# Side-chain swaps in a minibinder for a head-to-tail stopper

The surface covered by this 77-residue minibinder lies on a head-to-tail stopper protein from Actinomycetes. It combines short stretches of strand with the target's N-terminus and several loops, mixing hydrophobic patches with acidic and basic side chains. All structures and binding outcomes here came from computation, with no measurement behind them.

Target sequence: MRIDSPLPFHGNVVWLTREQGGRDTGPPPTPPDQDYAATGFVPPANATTGLASIVLRVQDRKAWRSPADAAWLVADNVPPHRVTDGDVIVLTEGRREVGYFHVEFVDPVV

Starting binder: METEKEKIERLVREFAEYAKKYKPELWEDFQKEGVVDEDDEAANSAYSYFIPAFAYEVGREPTEEEAERLFLEALRQ

In silico complex, binder last:
Amino acid sequence: MRIDSPLPFHGNVVWLTREQGGRDTGPPPTPPDQDYAATGFVPPANATTGLASIVLRVQDRKAWRSPADAAWLVADNVPPHRVTDGDVIVLTEGRREVGYFHVEFVDPVV
Amino acid sequence: METEKEKIERLVREFAEYAKKYKPELWEDFQKEGVVDEDDEAANSAYSYFIPAFAYEVGREPTEEEAERLFLEALRQ
């Protein structure tokens, strides 16, 4: 999928290696015309208390670390899904933690 | 106007097509074994696509029970 909505979270994604418990084959092979879609949570919440669907538009899809923009698909930006400048979103695929999205800044609420 | 039930039924059919096309070993292994290996990357990748696809099409997060049940239902197609 590729969403038309604004992606208000701006930062960098860092993918976990297989040895770190992440993907076996490297960064997700998202086609250039699509957004990466998964789930995530924002500590101190966890996958039980704060899981929500997220999309990332990753600039360099082959890199283990890349600038990216992100958005929740349906969650509002309030607890337990609140995202602010400097936060980290833990990215999950099922039960597997696959990466971190390091939030540099969040667009102002419009 | 499409109801939530109709959206879910369409999502399940579309995801089954996706899994057969892009995850054929996962689909075939599921037919043989009837379970999903949580350590299998193809399974995790497919499940991670299903959840946000549900959210996008239906307009809400699935419950854990819904996501697990509907994901398996799609693999049974």

The binder met this surface mainly through its third helix and the loops on either side. Each step made two swaps in the best design so far, called the reference, and was compared with it. The starting binder was the first reference.

## Step 1: Ala55 to Ser and Glu61 to Lys

Serine at 55 and lysine at 61 brought a large predicted loss, with no reliable binding pose. Ala55, in helix 3, had rested against the target's Val74. Glu61, in the following loop, had contacted the target's Ala52 and Val74 and hydrogen-bonded to both the backbone and side chain of Ser53. Lysine cannot accept those bonds, and serine adds polarity beside a valine, so either swap may have hurt.

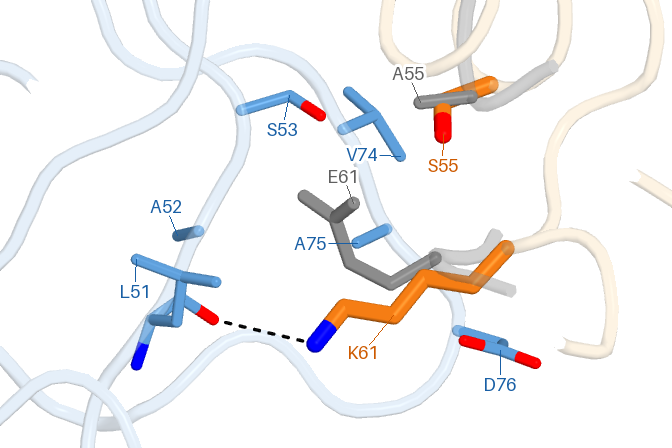
Glu61 to Lys and Ala55 to Ser near the target's Ala52, Ser53 and Val74, with old side chains gray, new ones orange and target residues blue. The close-ups each come from a single predicted structure, whose polar contacts are dashed; the text counts only contacts that most of the models share.

## Step 2: Asn44 to Tyr and Glu61 to Thr

With tyrosine at 44 and threonine at 61, predicted affinity was far lower and the binder's placement uncertain. Asn44, in helix 3, had lain against the target's Glu93. Tyrosine needs more room, while threonine may have been too short to reach the target's Ser53.

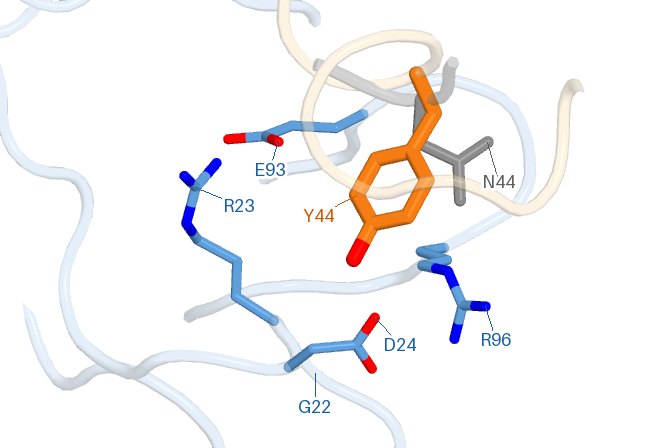
Asn44 to Tyr beside the target's Arg23, Glu93 and Arg96.

## Step 3: Ala55 to Leu and Gly59 to Gln

Leucine at 55 and glutamine at 59 were strongly disfavored by the calculation, which found no dependable pose. Ala55 had touched the target's Val74, and the loop residue Gly59 had only grazed it. Leucine suits valine chemically, but the larger side chains may have crowded this spot.

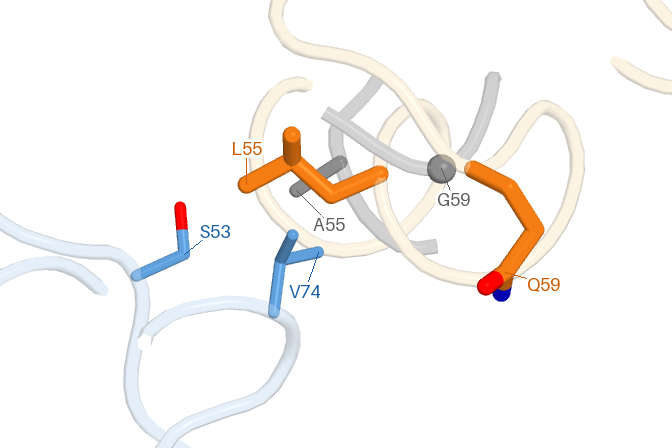
Ala55 to Leu and Gly59 to Gln near the target's Ser53 and Val74.

## Step 4: Ser48 to Asn and Glu61 to Met

The variant with Asn48 and Met61 came out far behind in the prediction, without a convincing complex. Ser48, in helix 3, had sat against the target's Glu93, where asparagine may have been too bulky. Methionine has roughly glutamate's reach but lacks the oxygens that bonded to the target's Ser53.

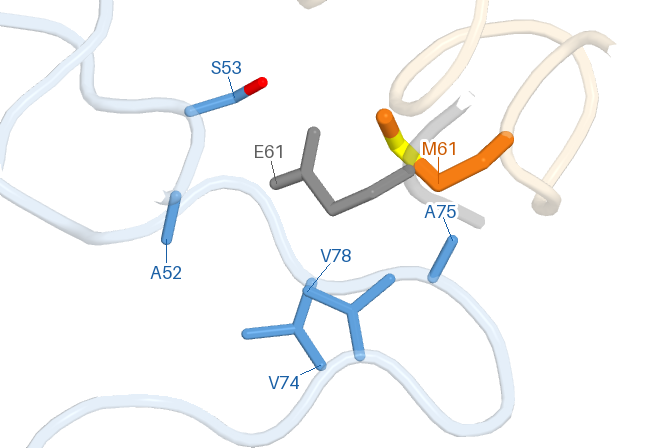
Glu61 to Met beside the target's Ala52, Ser53 and Val74.

## Step 5: Glu41 to Lys and Asn44 to Phe

Lysine at 41 and phenylalanine at 44 made a poorer predicted binder. Glu41, early in helix 3, had contacted the target's Arg23 and hydrogen-bonded to Thr25 and the Asp24 backbone, despite sharing Asp24's charge. Lysine formed a salt bridge with Asp24 but gave up those other contacts, which may have mattered more. Phe44 still lay against the target's Glu93.

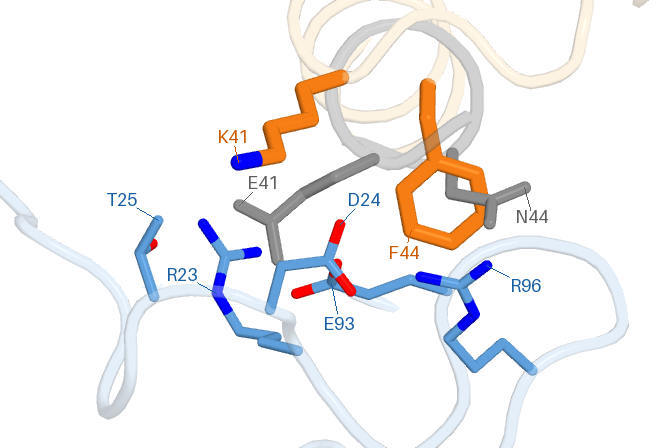
Glu41 to Lys and Asn44 to Phe near the target's Arg23, Asp24, Thr25 and Glu93.

## Step 6: Ser45 to Met and Arg60 to Glu

Predicted affinity fell with methionine at 45 and glutamate at 60. In helix 3, Ser45 had only brushed the target's Arg23 and Glu93, whereas methionine settled against Arg23 and Pro29. Loop position 60 skimmed the target's Val74 before and after. The added packing left the loss unexplained.

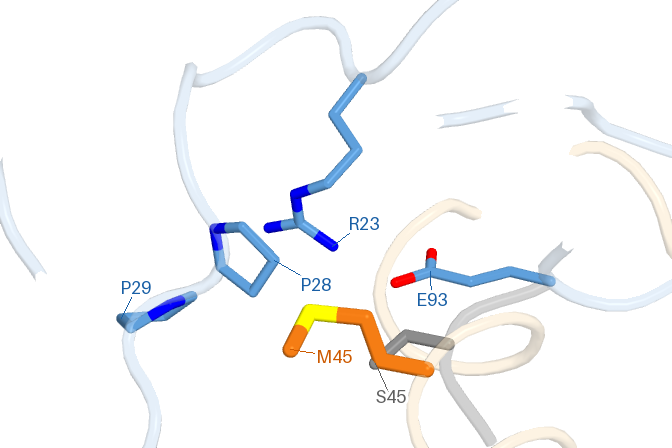
Ser45 to Met near the target's Arg23, Pro29 and Glu93.

## Step 7: Tyr47 to Gln and Arg60 to Trp

Glutamine at 47 with tryptophan at 60 was disfavored by the calculation. The ring of Tyr47, in helix 3, had covered the target's Gly94, which glutamine hardly reached. Glycine leaves backbone exposed for a flat ring to rest on, so that contact may have been useful. Trp60 was as peripheral to the target's Val74 as arginine had been.

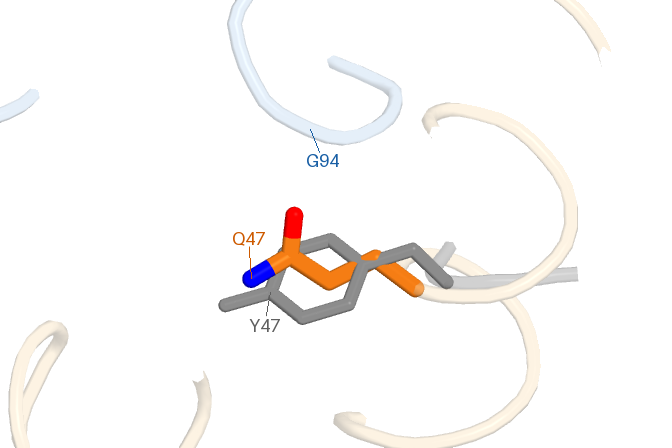
Tyr47 to Gln beside the target's Gly94.

## Step 8: Asp39 to Tyr and Pro52 to Arg

Tyrosine at 39 and arginine at 52 gave a large predicted loss and no settled pose. The loop residue Asp39 had made a backbone hydrogen bond to the target's Arg96, and Pro52, in helix 3, had sat on the target's Ala37 and Ala38. A charged group would plausibly suit that nonpolar patch poorly, though tyrosine could also have disturbed the loop.

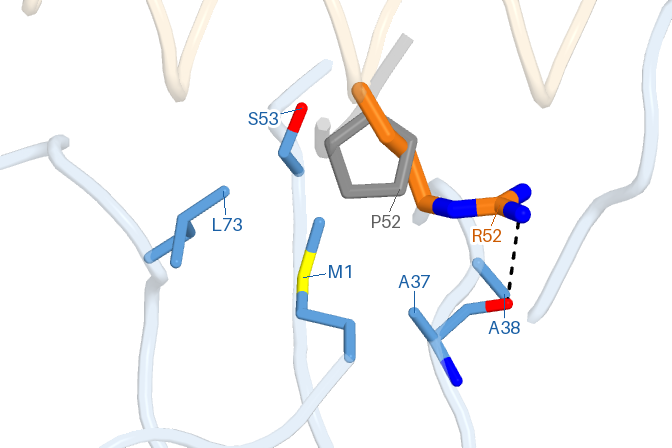
Pro52 to Arg near the target's Met1, Ala37, Ala38 and Leu73.

## Step 9: Pro52 to Phe and Glu61 to Asn

Phenylalanine at 52 and asparagine at 61 left predicted affinity about level, and the reference was kept. Phe52 reached the target's Met1, Ala37, Val55 and Leu73, and its backbone bonded to Ser53. Asn61 retained contact with the target's Ala52 and a hydrogen bond to the Ser53 backbone.

Elsewhere, the binder's Asn44 gained bonds to the target's Gly94 and Arg95, while contacts with the target's Thr25, Val74 and Ile3 were lost. Gains and losses may have cancelled.

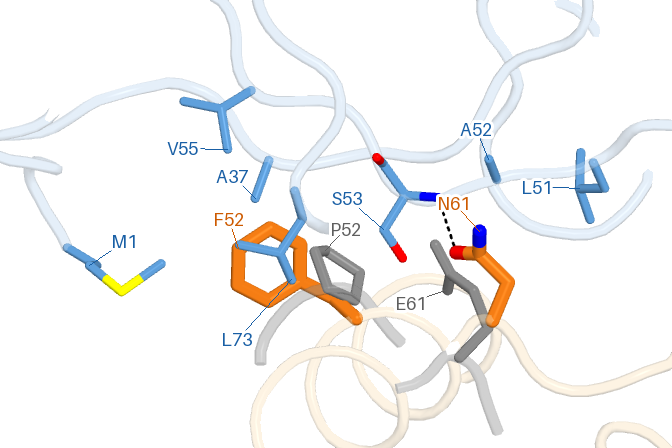
Pro52 to Phe and Glu61 to Asn among the target's Met1, Ala37, Ala52, Ser53 and Leu73.

## Step 10: Tyr56 to Phe and Glu61 to Tyr

Phe56 with Tyr61 was a much poorer predicted binder that could not be placed reliably. Tyr56, in helix 3, had leaned on the target's Met1 and Ile3, and phenylalanine removed only its hydroxyl. The more drastic change, and perhaps the costlier, put a ring where Glu61 had bonded to the target's Ser53.

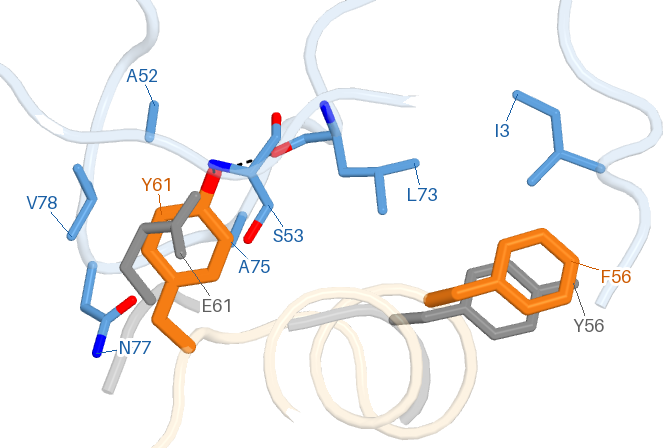
Glu61 to Tyr and Tyr56 to Phe near the target's Ile3, Ala52, Ser53 and Leu73.

## Step 11: Ile51 to Gln and Arg60 to Asp

Glutamine at 51 and aspartate at 60 fell far behind in the prediction, leaving the pose unresolved. Ile51, in helix 3, had pressed against the target's Thr39, a contact that a flexible polar side chain might make less well. Arg60 had scarcely met the target, though reversing its charge could have affected the binder itself.

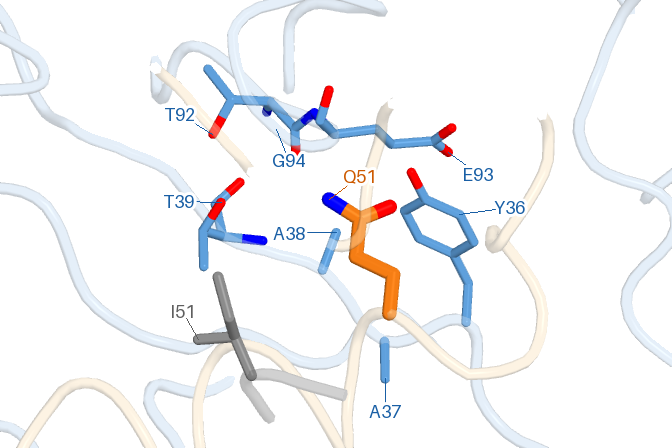
Ile51 to Gln, laid onto the reference's pose, near the target's Ala38, Thr39 and Gly94.

## Step 12: Ser45 to Gly and Glu57 to Thr

Glycine at 45 and threonine at 57 produced a large predicted gain, and this variant became the reference. Both positions lay in helix 3. Ser45 had brushed the target's Arg23 and Glu93, and glycine brushed only Glu93. Position 57 had no lasting target contact before or after. These contacts did not explain the gain, although removing a side chain may have let the helix seat differently.

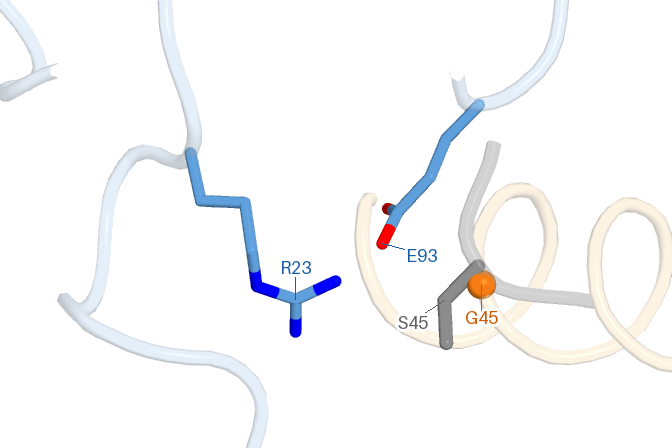
Ser45 to Gly near the target's Arg23 and Glu93.

## Step 13: Val35 to Thr and Pro52 to Ala

With threonine at 35 and alanine at 52, predicted affinity was much higher, so both swaps joined Gly45 and Thr57 in a new reference. Loop position 35 stayed clear of the target. Ala52 kept proline's contacts with the target's Ala37 and Ala38, though not with Met1. Alanine restores a backbone NH that proline lacks, which may have steadied the helix.

Farther away, the binder's Glu38 gained a salt bridge with the target's Arg95. The binder's Glu41 switched its salt bridge from the target's Arg96 to Arg23 and packed against Thr25, while the binder's Asn44 lost a bond to the target's Glu93 backbone. Neither swap was tested alone.

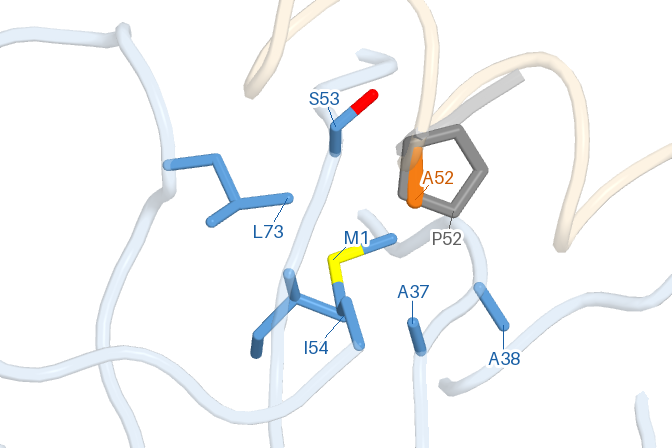
Pro52 to Ala near the target's Met1, Ala37 and Ala38.

## Step 14: Tyr18 to Ile and Glu41 to Gln

Isoleucine at 18 and glutamine at 41 lowered predicted affinity sharply. Gln41 still touched the target's Arg23 and bonded to the Asp24 backbone, but lost the Arg23 salt bridge and the bonds to Thr25. Those may have outweighed any relief of repulsion from Asp24. In helix 1, position 18 lost its faint contact with the target's Gln34, and Tyr22 came away from the target's Pro31.

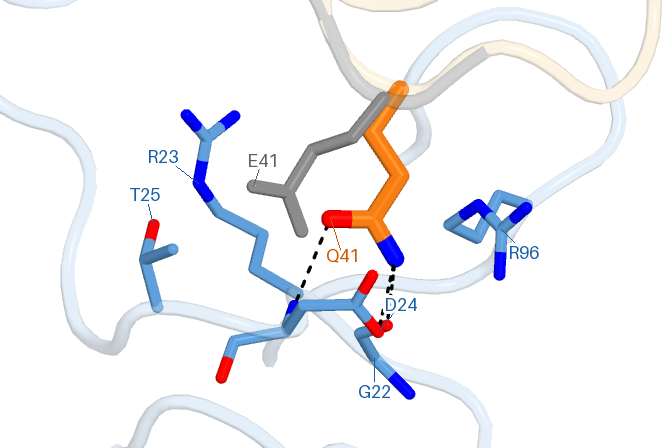
Glu41 to Gln beside the target's Arg23, Asp24 and Thr25.

## Step 15: Tyr49 to Leu and Glu61 to Leu

Leucines at 49 and 61 were heavily disfavored by the calculation, and no trustworthy pose emerged. Tyr49, in helix 3, had lain against the target's Met1 and Ala37 and hydrogen-bonded to the Met1 backbone. Leucine side chains could replace neither that bond nor those from Glu61 to the target's Ser53, a possible reason for the loss.

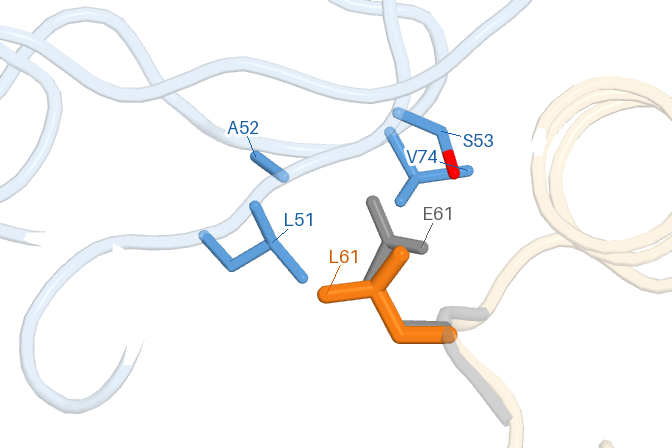
Glu61 to Leu, laid onto the reference's pose, near the target's Ala52, Ser53 and Val74.

## Step 16: Asn44 to Arg and Tyr56 to Asn

Arginine at 44 and asparagine at 56 came out roughly even in the prediction and were not carried forward. Arg44 kept contact with the target's Glu93 and reached the like-charged Arg96. Asn56 held the target's Met1 and Leu73 but lost Ile3. The binder also gave up its salt bridge to the target's Arg95, packing on Thr25 and a hydrogen bond to Thr39. Why this cost so little was unclear.

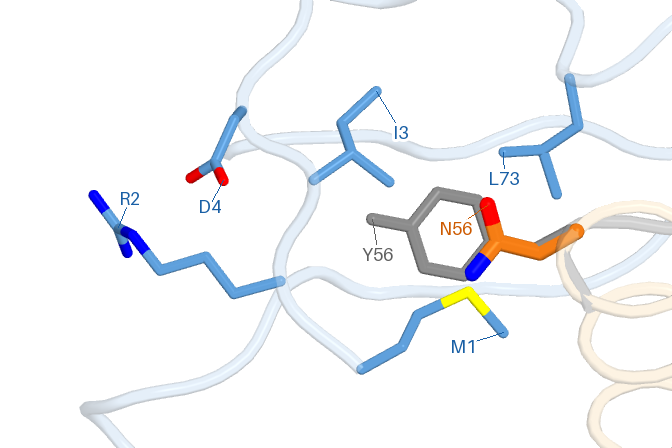
Tyr56 to Asn near the target's Met1, Ile3 and Leu73.

## Step 17: Ser48 to Leu and Tyr56 to Ser

Leucine at 48 and serine at 56 led to a large predicted loss, with no well-defined complex. In this reference, Ser48 nestled against the target's Ala38 and Glu93 and hydrogen-bonded to Thr39 and the Gly94 backbone. Leucine would add bulk and remove the hydroxyl. Since position 56 had tolerated asparagine, position 48 was the likelier cause, though serine is smaller still.

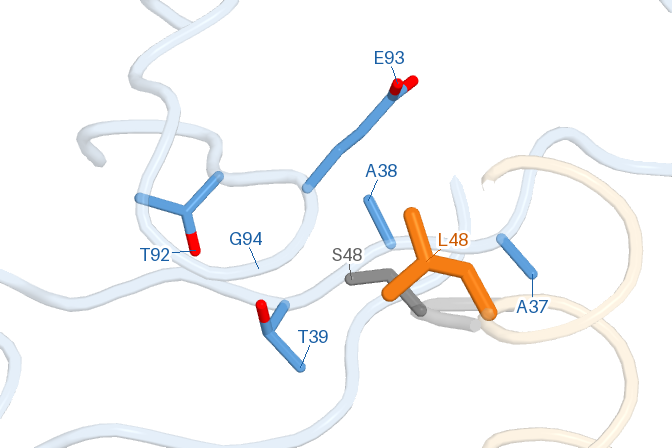
Ser48 to Leu among the target's Ala38, Thr39, Glu93 and Gly94.

## Step 18: Glu41 to Gln and Glu61 to Arg

The variant carrying Gln41 and Arg61 was a far poorer predicted binder, with its position on the target in doubt. Glutamine removed the charge that paired with the target's Arg23, and arginine put a hydrogen-bond donor where an acceptor had met the target's Ser53. Both ends of the interface were probably weakened.

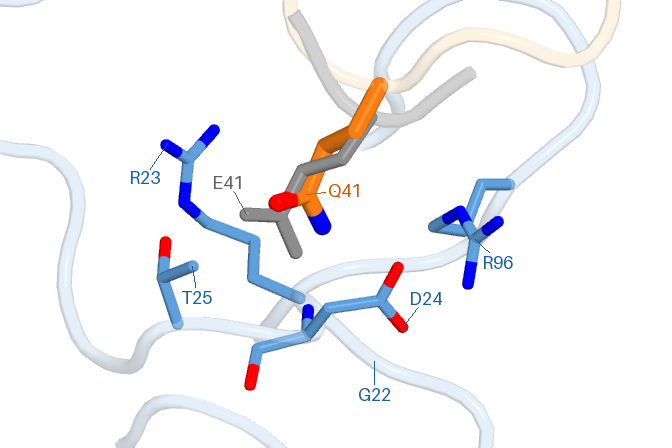
Glu41 to Gln near the target's Arg23, Asp24, Thr25 and Arg96.

## Step 19: Tyr49 to Glu and Ala52 to Gly

Glutamate at 49 and glycine at 52 came out far behind in the prediction. Glu49 lost tyrosine's hold on the target's Met1 and only grazed Ala37. Gly52 made glancing contacts where alanine had sat on the target's Ala37 and Ala38. The binder also lost its salt bridge to the target's Arg95, and new contacts with the target's Gln34, Arg96 and Glu93 backbone apparently could not offset the thinner packing.

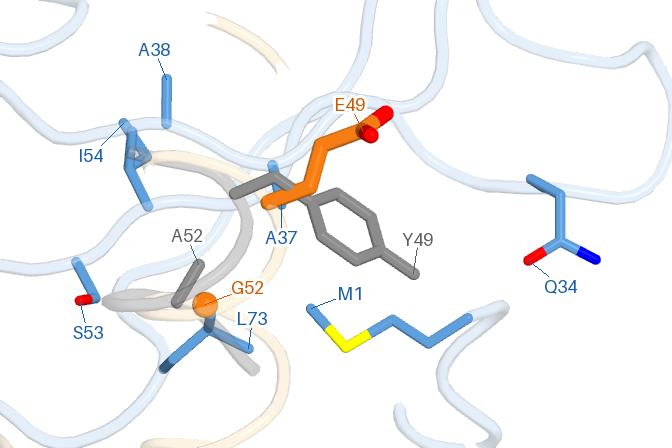
Ala52 to Gly and Tyr49 to Glu near the target's Met1, Ala37 and Ala38.

## The final design and what this target wants

The best design came from step 13, carrying Val35 to Thr, Ser45 to Gly, Pro52 to Ala and Glu57 to Thr. Its predicted affinity was far higher than the starting binder's, and its interface was modelled with confidence.

Final binder: METEKEKIERLVREFAEYAKKYKPELWEDFQKEGTVDEDDEAANGAYSYFIAAFAYTVGREPTEEEAERLFLEALRQ

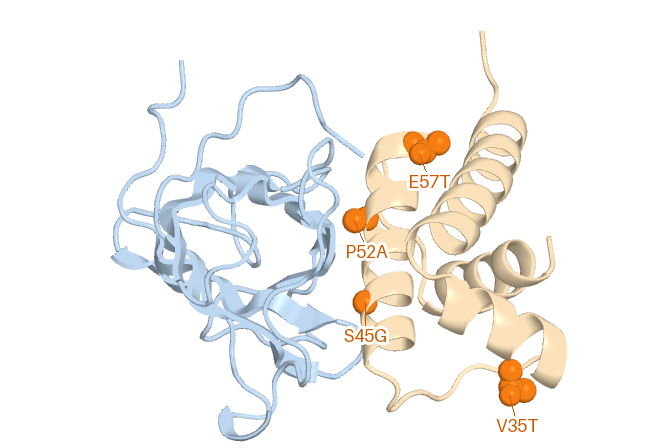
The final complex, with the target pale blue, the binder pale orange and side chains that differ from the start shown as orange spheres.

Because swaps came in pairs, the preferences at single positions are inferences. The predictions favored polar anchors at both ends of helix 3. The binder's Glu41 engaged the target's Arg23, Asp24 and Thr25, supported by Glu38 pairing with the target's Arg95. The binder's Glu61 bonded to the target's Ser53, and only the variant with asparagine, which kept part of that bonding, held level.

Between the anchors, the predictions favored small binder residues: Gly45, a hydrogen-bonding Ser48, Ala52 on the target's Ala37 and Ala38, and Ala55 on the target's Val74. Position 52 also tolerated phenylalanine. Around them, the binder's Tyr49 covered the target's Met1, and Ile51 met the target's Thr39. Binder positions 44 and 56 allowed some change.

The calculations argued against removing the acid at 41, placing hydrophobic or basic side chains at 61, enlarging 48 or 55, replacing Tyr49, and using arginine or glycine at 52. Extra packing or a new salt bridge did not by itself mean higher predicted affinity.